# Shaping a minibinder against a Bacteroidota sigma-70 region 2 protein

The target is an RNA polymerase sigma-70 region 2 domain-containing protein from Bacteroidota, or possibly one domain of it. The site lies mostly on helices, where aromatic and aliphatic side chains are mixed with lysines and glutamates.

Target sequence: MGKANQQYLKAIRTGDDAGLRSIYLDFLPRITSLITRNGGTPDDAQDVFQDALVVLFEKCRDKNFVLSSAFSTLLYGICRNLWGNRLQKRSRSEVTLIDDFKYTDDTDLVETIIVAEKESILWDNFRHLGKDCQQILTLFFGKKSMQEIADLMNLTSAGYAKKRKFHCKATLLEKIKSDPRYREFMS

Starting minibinder: MSEEARELIDKTIDPKLGFMEQRKYLRELIARAGEYSEEVREIIRRLYREHRRMPRDMLKEFFGEP

The predicted pose of the binder on its target:
Amino acid sequence: MGKANQQYLKAIRTGDDAGLRSIYLDFLPRITSLITRNGGTPDDAQDVFQDALVVLFEKCRDKNFVLSSAFSTLLYGICRNLWGNRLQKRSRSEVTLIDDFKYTDDTDLVETIIVAEKESILWDNFRHLGKDCQQILTLFFGKKSMQEIADLMNLTSAGYAKKRKFHCKATLLEKIKSDPRYREFMS
Amino acid sequence: MSEEARELIDKTIDPKLGFMEQRKYLRELIARAGEYSEEVREIIRRLYREHRRMPRDMLKEFFGEP
Repeated sequence: MGKANQQYLKAIRTGDDAGLRSIYLDFLPRITSLITRNGGTPDDAQDVFQDALVVLFEKCRDKNFVLSSAFSTLLYGICRNLWGNRLQKRSRSEVTLIDDFKYTDDTDLVETIIVAEKESILWDNFRHLGKDCQQILTLFFGKKSMQEIADLMNLTSAGYAKKRKFHCKATLLEKIKSDPRYREFMS
Repeated sequence: MSEEARELIDKTIDPKLGFMEQRKYLRELIARAGEYSEEVREIIRRLYREHRRMPRDMLKEFFGEP
């Protein structure tokens, strides 16, 4: 986790004036662009930004909370969500159905945004794997045994399937760690 | 159920398709869910829950979540 991310969170937790000023300087211009391009005013952007910081402040009261995505990604996601709610966007079938799907044991806005970013990084890199690796990892995470994978993919043995799976996992991990969005998380 | 919904459901569960292609068809089902009956919507909800299990497990593996 990057030093900058930790400093932003610390500023939110403690209310440190210099740290909060840095958050405004670093992120408010882009939030203003986001809001004004989508029907808002600069005053709307100020309000949404302040509301987003309150959301983060309340989340930071949870001592189990660990920032596991880039701070900017989380902040922009919260701002986009809050602005959408203020627009009272017209009900759409997708939005209504997604509201039915959103809640699991651990759902909240912050965690939903973090998971969505990690999934985006995951799938963008997964699709660039060779088809054999995509198939092996799909079957493995789909709870197939190594013998079942070997049989389904016509591999010589369960041992060979296990070796291939290990290499495919390592390749995907390397791609994820090299993704700029993942590296930004560490800055 | 409409022929279109059945085709999208069949592609979402087609074991010959890769996960990413199945996910694409599932997203289309979700986007159009308002066009469908409640019975079809329940099928879509079940497919969605099943398709989230694998990403959750993969996120734990590659991002170090407990």

The binder has 66 residues, so every higher residue number below belongs to the target. Structures and outcomes alike are computed, not measured: each effect comes from comparing the scores of predicted interfaces. Each candidate is made from, and judged against, the best design so far, called the reference.

## The aromatic patch and its hydrophobic neighbours

Met20→Asp + Met58→Phe comes out behind the starting design in the prediction. Met20, in binder helix 2, and Met58, in helix 3, both rest against the target's Trp123 and Phe126, and Met58 also reaches Leu122 and Phe141. The edited binder cannot be placed reliably. A carboxylate may suit this aromatic patch poorly, but the pair does not separate the two effects.

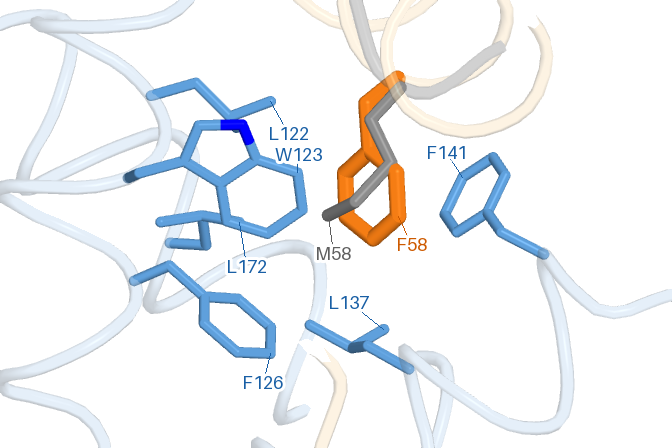
Met58→Phe beside target Leu122, Trp123, Phe126 and Phe141, with the old side chain gray, the new one orange and target residues blue. In every panel, a dashed line is a polar contact in that particular model; some don't hold up in repeat predictions, and the text doesn't count them.

Ala33→Phe + Phe63→Gln is inferior by the score. In the reference, Ala33 of helix 2 touches Leu97, while Phe63 of helix 3 lies among Lys118, Ile121, Ile176 and Tyr182. The candidate's position is uncertain. Crowding at 33 or a polar amide in the greasy surroundings of 63 could each be responsible.

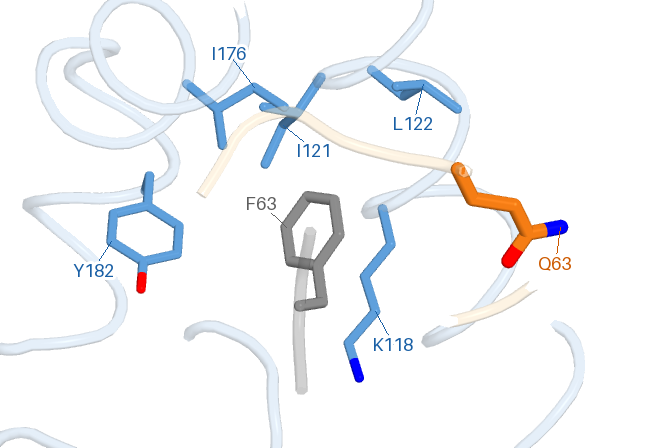
Phe63→Gln, laid onto the reference pose, among target Lys118, Ile121, Ile176 and Tyr182.

Met58→Phe alone is predicted to be damaging. Methionine's fit against Leu122, Trp123, Phe126 and Phe141 gives way to a complex with no dependable arrangement. A rigid ring may be harder to accommodate than a flexible chain, at least with the rest of the binder as it stands.

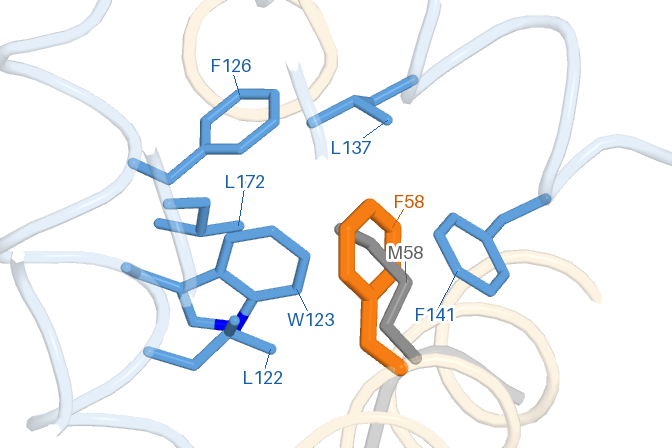
Met58→Phe with target Trp123, Phe126, Leu137 and Phe141.

With Ile30→His, the design falls behind in the prediction. Ile30, in helix 2, lies against Ile98 and Phe101, whereas the histidine variant has no trustworthy placement. The more polar imidazole is plausibly a poor partner for those nonpolar side chains.

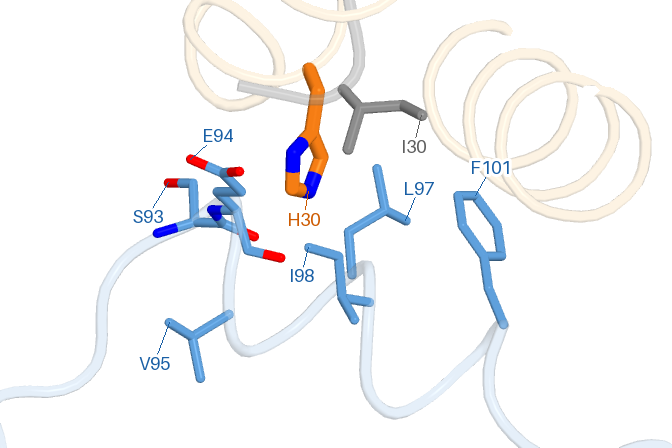
Ile30→His, overlaid on the reference pose, near target Leu97, Ile98 and Phe101.

Ala31→Arg + Met58→Ile also scores as inferior. Ala31, in helix 2, only grazes Glu94, while Met58 sits in the aromatic patch. Isoleucine branches close to the backbone and may fit there badly, but with two edits and an unresolved pose, the cause stays open.

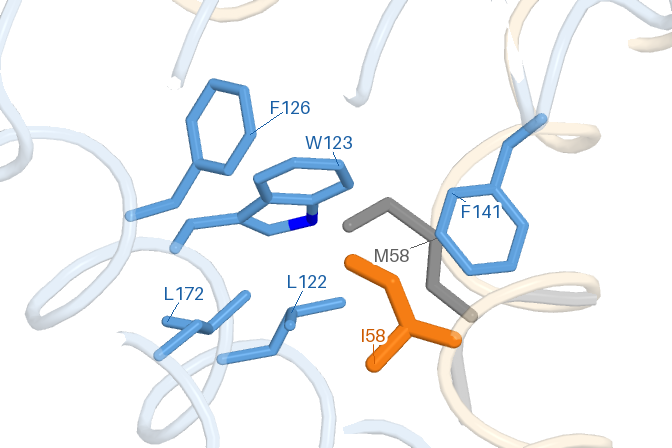
Met58→Ile, set onto the reference pose, beside target Leu122, Trp123, Phe126 and Phe141.

## The Phe101 flank and the salt bridges

Gly34→Gln + Ile44→Met is predicted to be tolerated, with about the same score. Gly34 of helix 2 skims Ser93, and Ile44 of helix 3 leans on Phe101. Neither replacement keeps a steady contact. Ile30 also leaves Phe101, and Arg45 leaves Leu97, which suggests that these particular contacts contribute little.

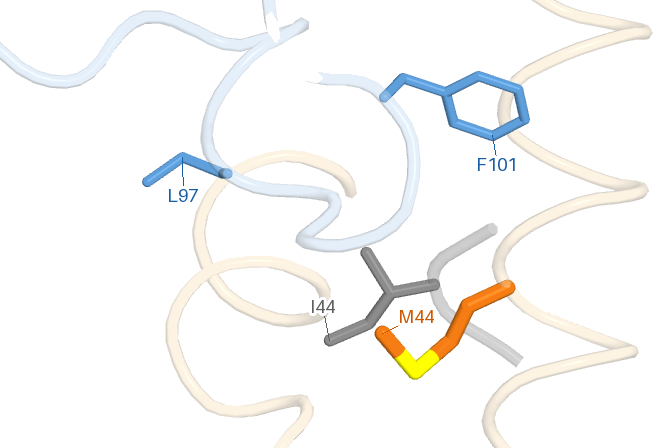
Ile44→Met near target Leu97 and Phe101.

Arg45→Val comes out about level. The helix 3 arginine lies along Leu97 and Phe101 and forms a salt bridge with Asp100. Valine cannot make that bridge, but its modelled position is too uncertain for contacts to explain the tie.

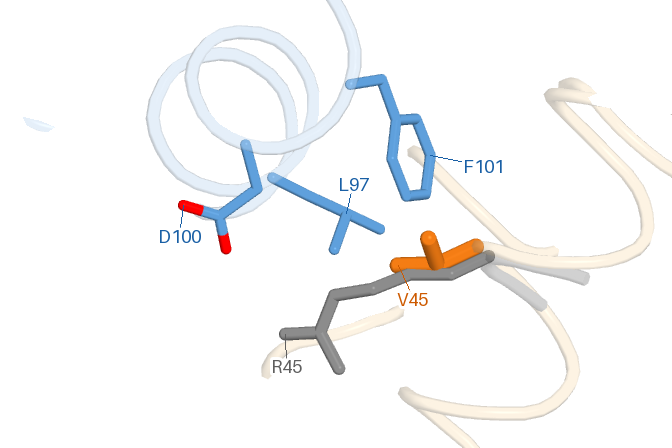
Arg45→Val, laid onto the reference pose, with target Leu97, Asp100 and Phe101.

Glu61→Tyr leaves the score essentially unchanged. Glu61, in helix 3, touches Phe141 and pairs with the charge of Lys169. The tyrosine variant has no reliable pose, so it only hints that the charge is dispensable. The starting design remains the reference.

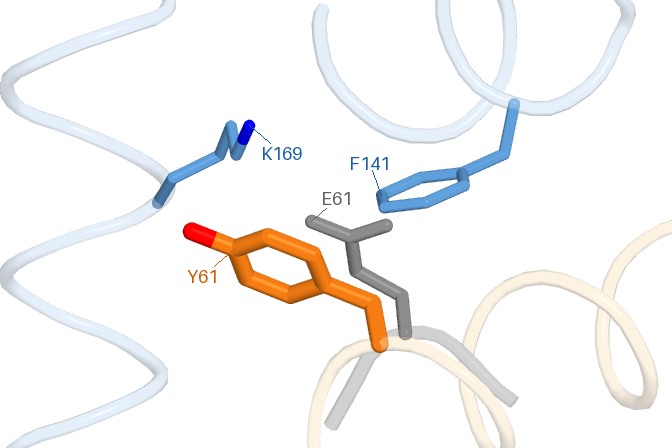
Glu61→Tyr beside target Phe141 and Lys169.

## Helix 3 along the target's Lys118 to Trp123

Pro55→Asn comes out far ahead in the prediction. Proline simply rests on Trp123, whereas asparagine lies against both Glu119 and Trp123 and hydrogen-bonds to each. Elsewhere, the backbones of Pro15 and Phe19 gain hydrogen bonds to Gln135 and Thr138 respectively, and Pro15 meets Leu152. Arg45 loses Leu97, and Met54 loses Trp123.

A small amide can both donate and accept hydrogen bonds, which probably suits a spot between a carboxylate and an indole. Removing proline may also relax helix 3. This candidate becomes the reference, and Asn55 is carried forward.

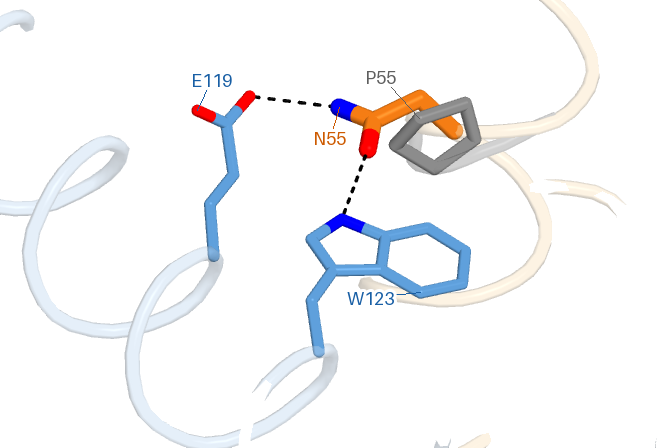
Pro55→Asn with target Glu119 and Trp123.

Leu59→Gln is predicted to be severely damaging. Leucine fits against Lys118, Glu119 and Leu122. Glutamine keeps only Lys118 of these and adds a hydrogen bond to the backbone of Val115. Binder Arg23 gains a salt bridge to Glu119, but Met20 parts from Arg127 and Met58 from Phe126. The new polar contacts apparently cannot repay the lost packing.

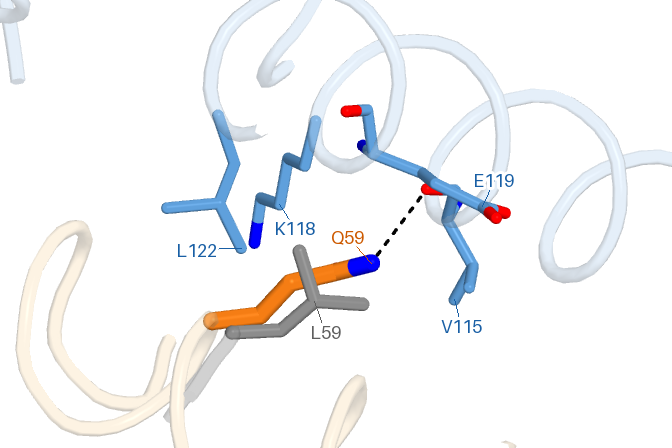
Leu59→Gln among target Val115, Lys118, Glu119 and Leu122.

Met58→Phe + Phe63→Met is superior by the score. Phe58 keeps Trp123, Phe126 and Phe141 and exchanges Leu122 for Leu137, while Met63 retains the old ring's partners. Phe62 now reaches Leu122, and the backbone of Glu65 hydrogen-bonds to Lys118. Asn55 stops packing against Glu119 but keeps its hydrogen bonds. Both edits enter the reference.

Phe58 alone was unfavourable in the starting design, so context matters. The flexible Met63 may make room for it, or Asn55 may settle the binder into a pose that accepts it. No candidate separates these ideas or shows which edit supplies the gain.

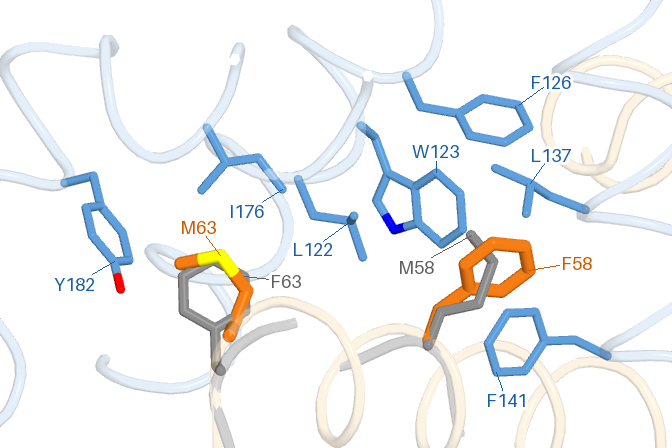
Met58→Phe + Phe63→Met with target Trp123, Phe126, Leu137, Phe141, Ile176 and Tyr182.

## Around the target's Phe141

Glu61→Ile is tolerated in the prediction, with no real gain or loss. Isoleucine stays on Phe141 but gives up Lys169, salt bridge included, and binder Tyr48 loses its hydrogen bond to the Phe101 backbone. As with tyrosine here, the charge appears unnecessary. The reference keeps Glu61.

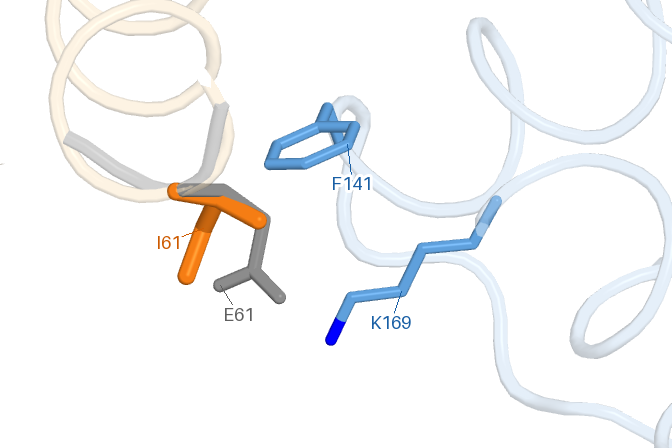
Glu61→Ile next to target Phe141 and Lys169.

Glu50→Lys scores about even with the reference and is not kept. Either side chain at this helix 3 position merely brushes Gly142, so the charge reversal probably has little to act on.

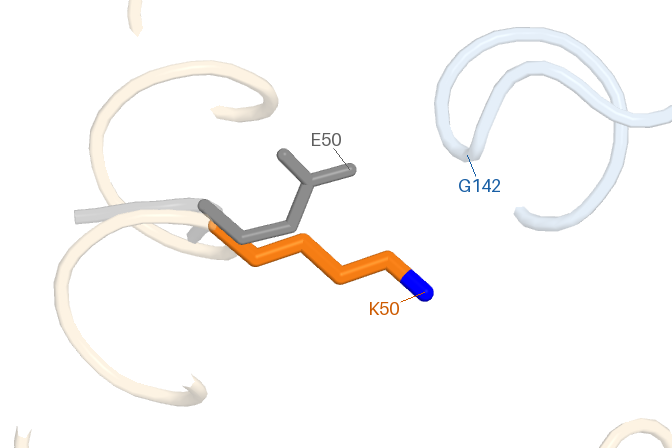
Glu50→Lys near target Gly142.

Phe58→Ile + Phe62→Met lands far behind in the prediction. Ile58 picks up Leu122 but loses Phe126 and Leu137. Met62 keeps Leu122, Lys169, Leu172, Leu173 and Ile176 but loses Phe141, as does binder Asp57. Smaller side chains seem to fill this hydrophobic region less well than the rings, although neither edit can be blamed alone.

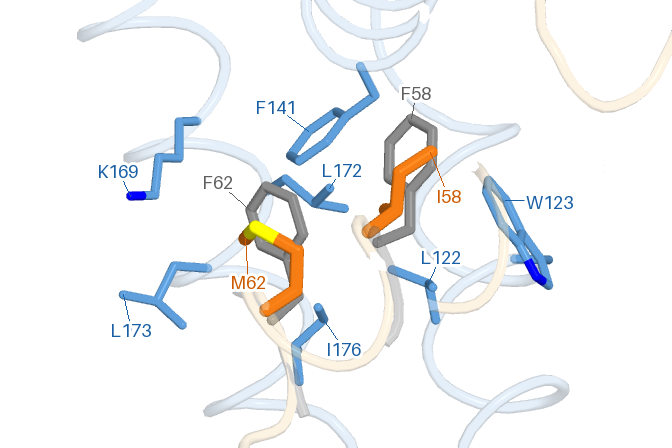
Phe58→Ile + Phe62→Met among target Leu122, Trp123, Phe141, Leu172 and Ile176.

Glu61→Gln + Phe62→Ser is greatly inferior by the score. The reference has Glu61 paired with Lys169 and Phe62 nestled among Leu122, Phe141, Leu172, Leu173 and Ile176, while the candidate finds no convincing placement. Since other edits at 61 are tolerated, the likelier cause is swapping a large ring for a small polar serine.

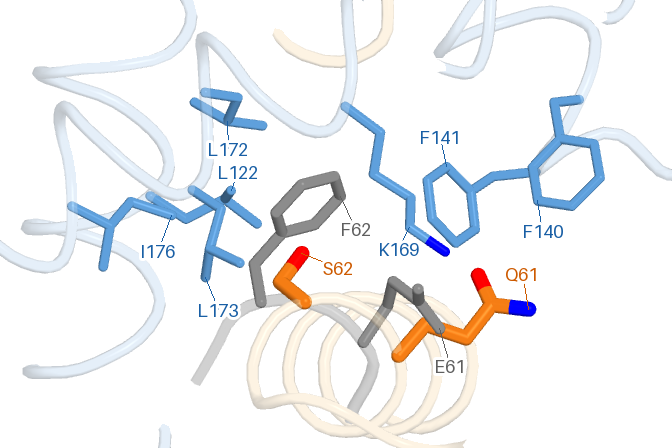
Glu61→Gln + Phe62→Ser with target Phe141, Lys169, Leu172, Leu173 and Ile176.

## The binder loop facing Gln135 and Leu152

Pro15→Phe is predicted to be damaging. Proline touches Leu152, and its backbone hydrogen-bonds to Gln135. Phenylalanine keeps Leu152 and adds Leu139, while the hydrogen bond passes to the backbone of binder Lys16. These contacts do not explain the decline, though proline's rigidity may help shape the loop.

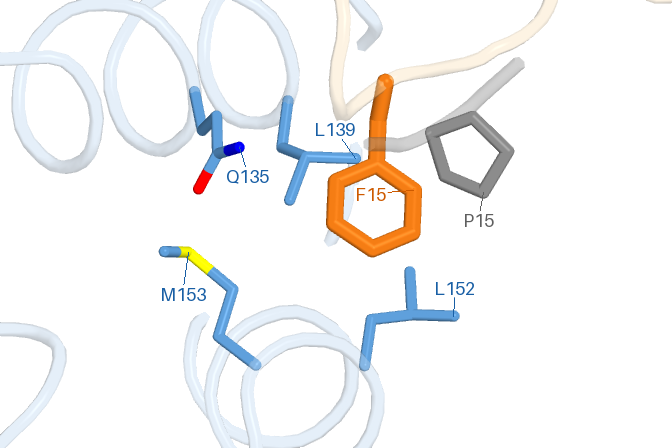
Pro15→Phe beside target Gln135, Leu139 and Leu152.

## The whole interface

The best design carries Pro55→Asn + Met58→Phe + Phe63→Met. It comes out far ahead of the start in the prediction, with a confidently modelled interface.

Final sequence: MSEEARELIDKTIDPKLGFMEQRKYLRELIARAGEYSEEVREIIRRLYREHRRMNRDFLKEFMGEP

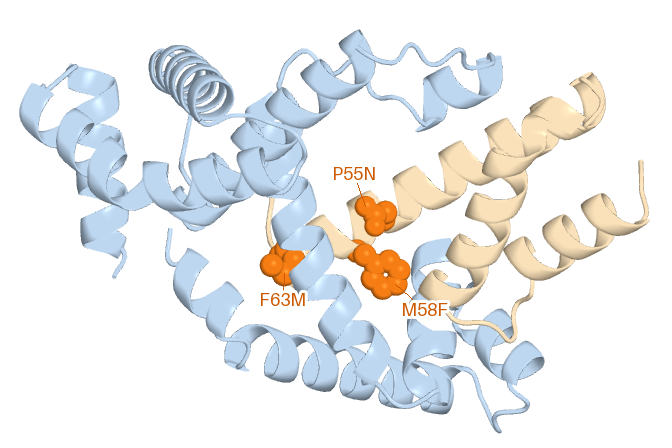
The final complex, with the target pale blue, the binder pale orange and the side chains that differ from the start as orange spheres.

The predictions favor a hydrophobic face on helix 3, with a hydrogen-bonding asparagine at 55 facing the target's Glu119 and Trp123. That face does best with leucine at 59 against Leu122, phenylalanine at 62 between Phe141 and Ile176, and, with Asn55 present, Phe58 paired with Met63. On helix 2, Phe19 and Met20 help cover Trp123 and Phe126, and isoleucine is preferred to histidine at 30. In the loop, proline is preferred to phenylalanine at 15.

Binder positions 34, 44, 45, 50 and 61 accept the replacements tried without predicted benefit, even where a salt bridge is removed. The predictions argue against glutamine at 59 and, less certainly because the edits came in pairs, against isoleucine at 58 and polar side chains at 20, 62 and 63.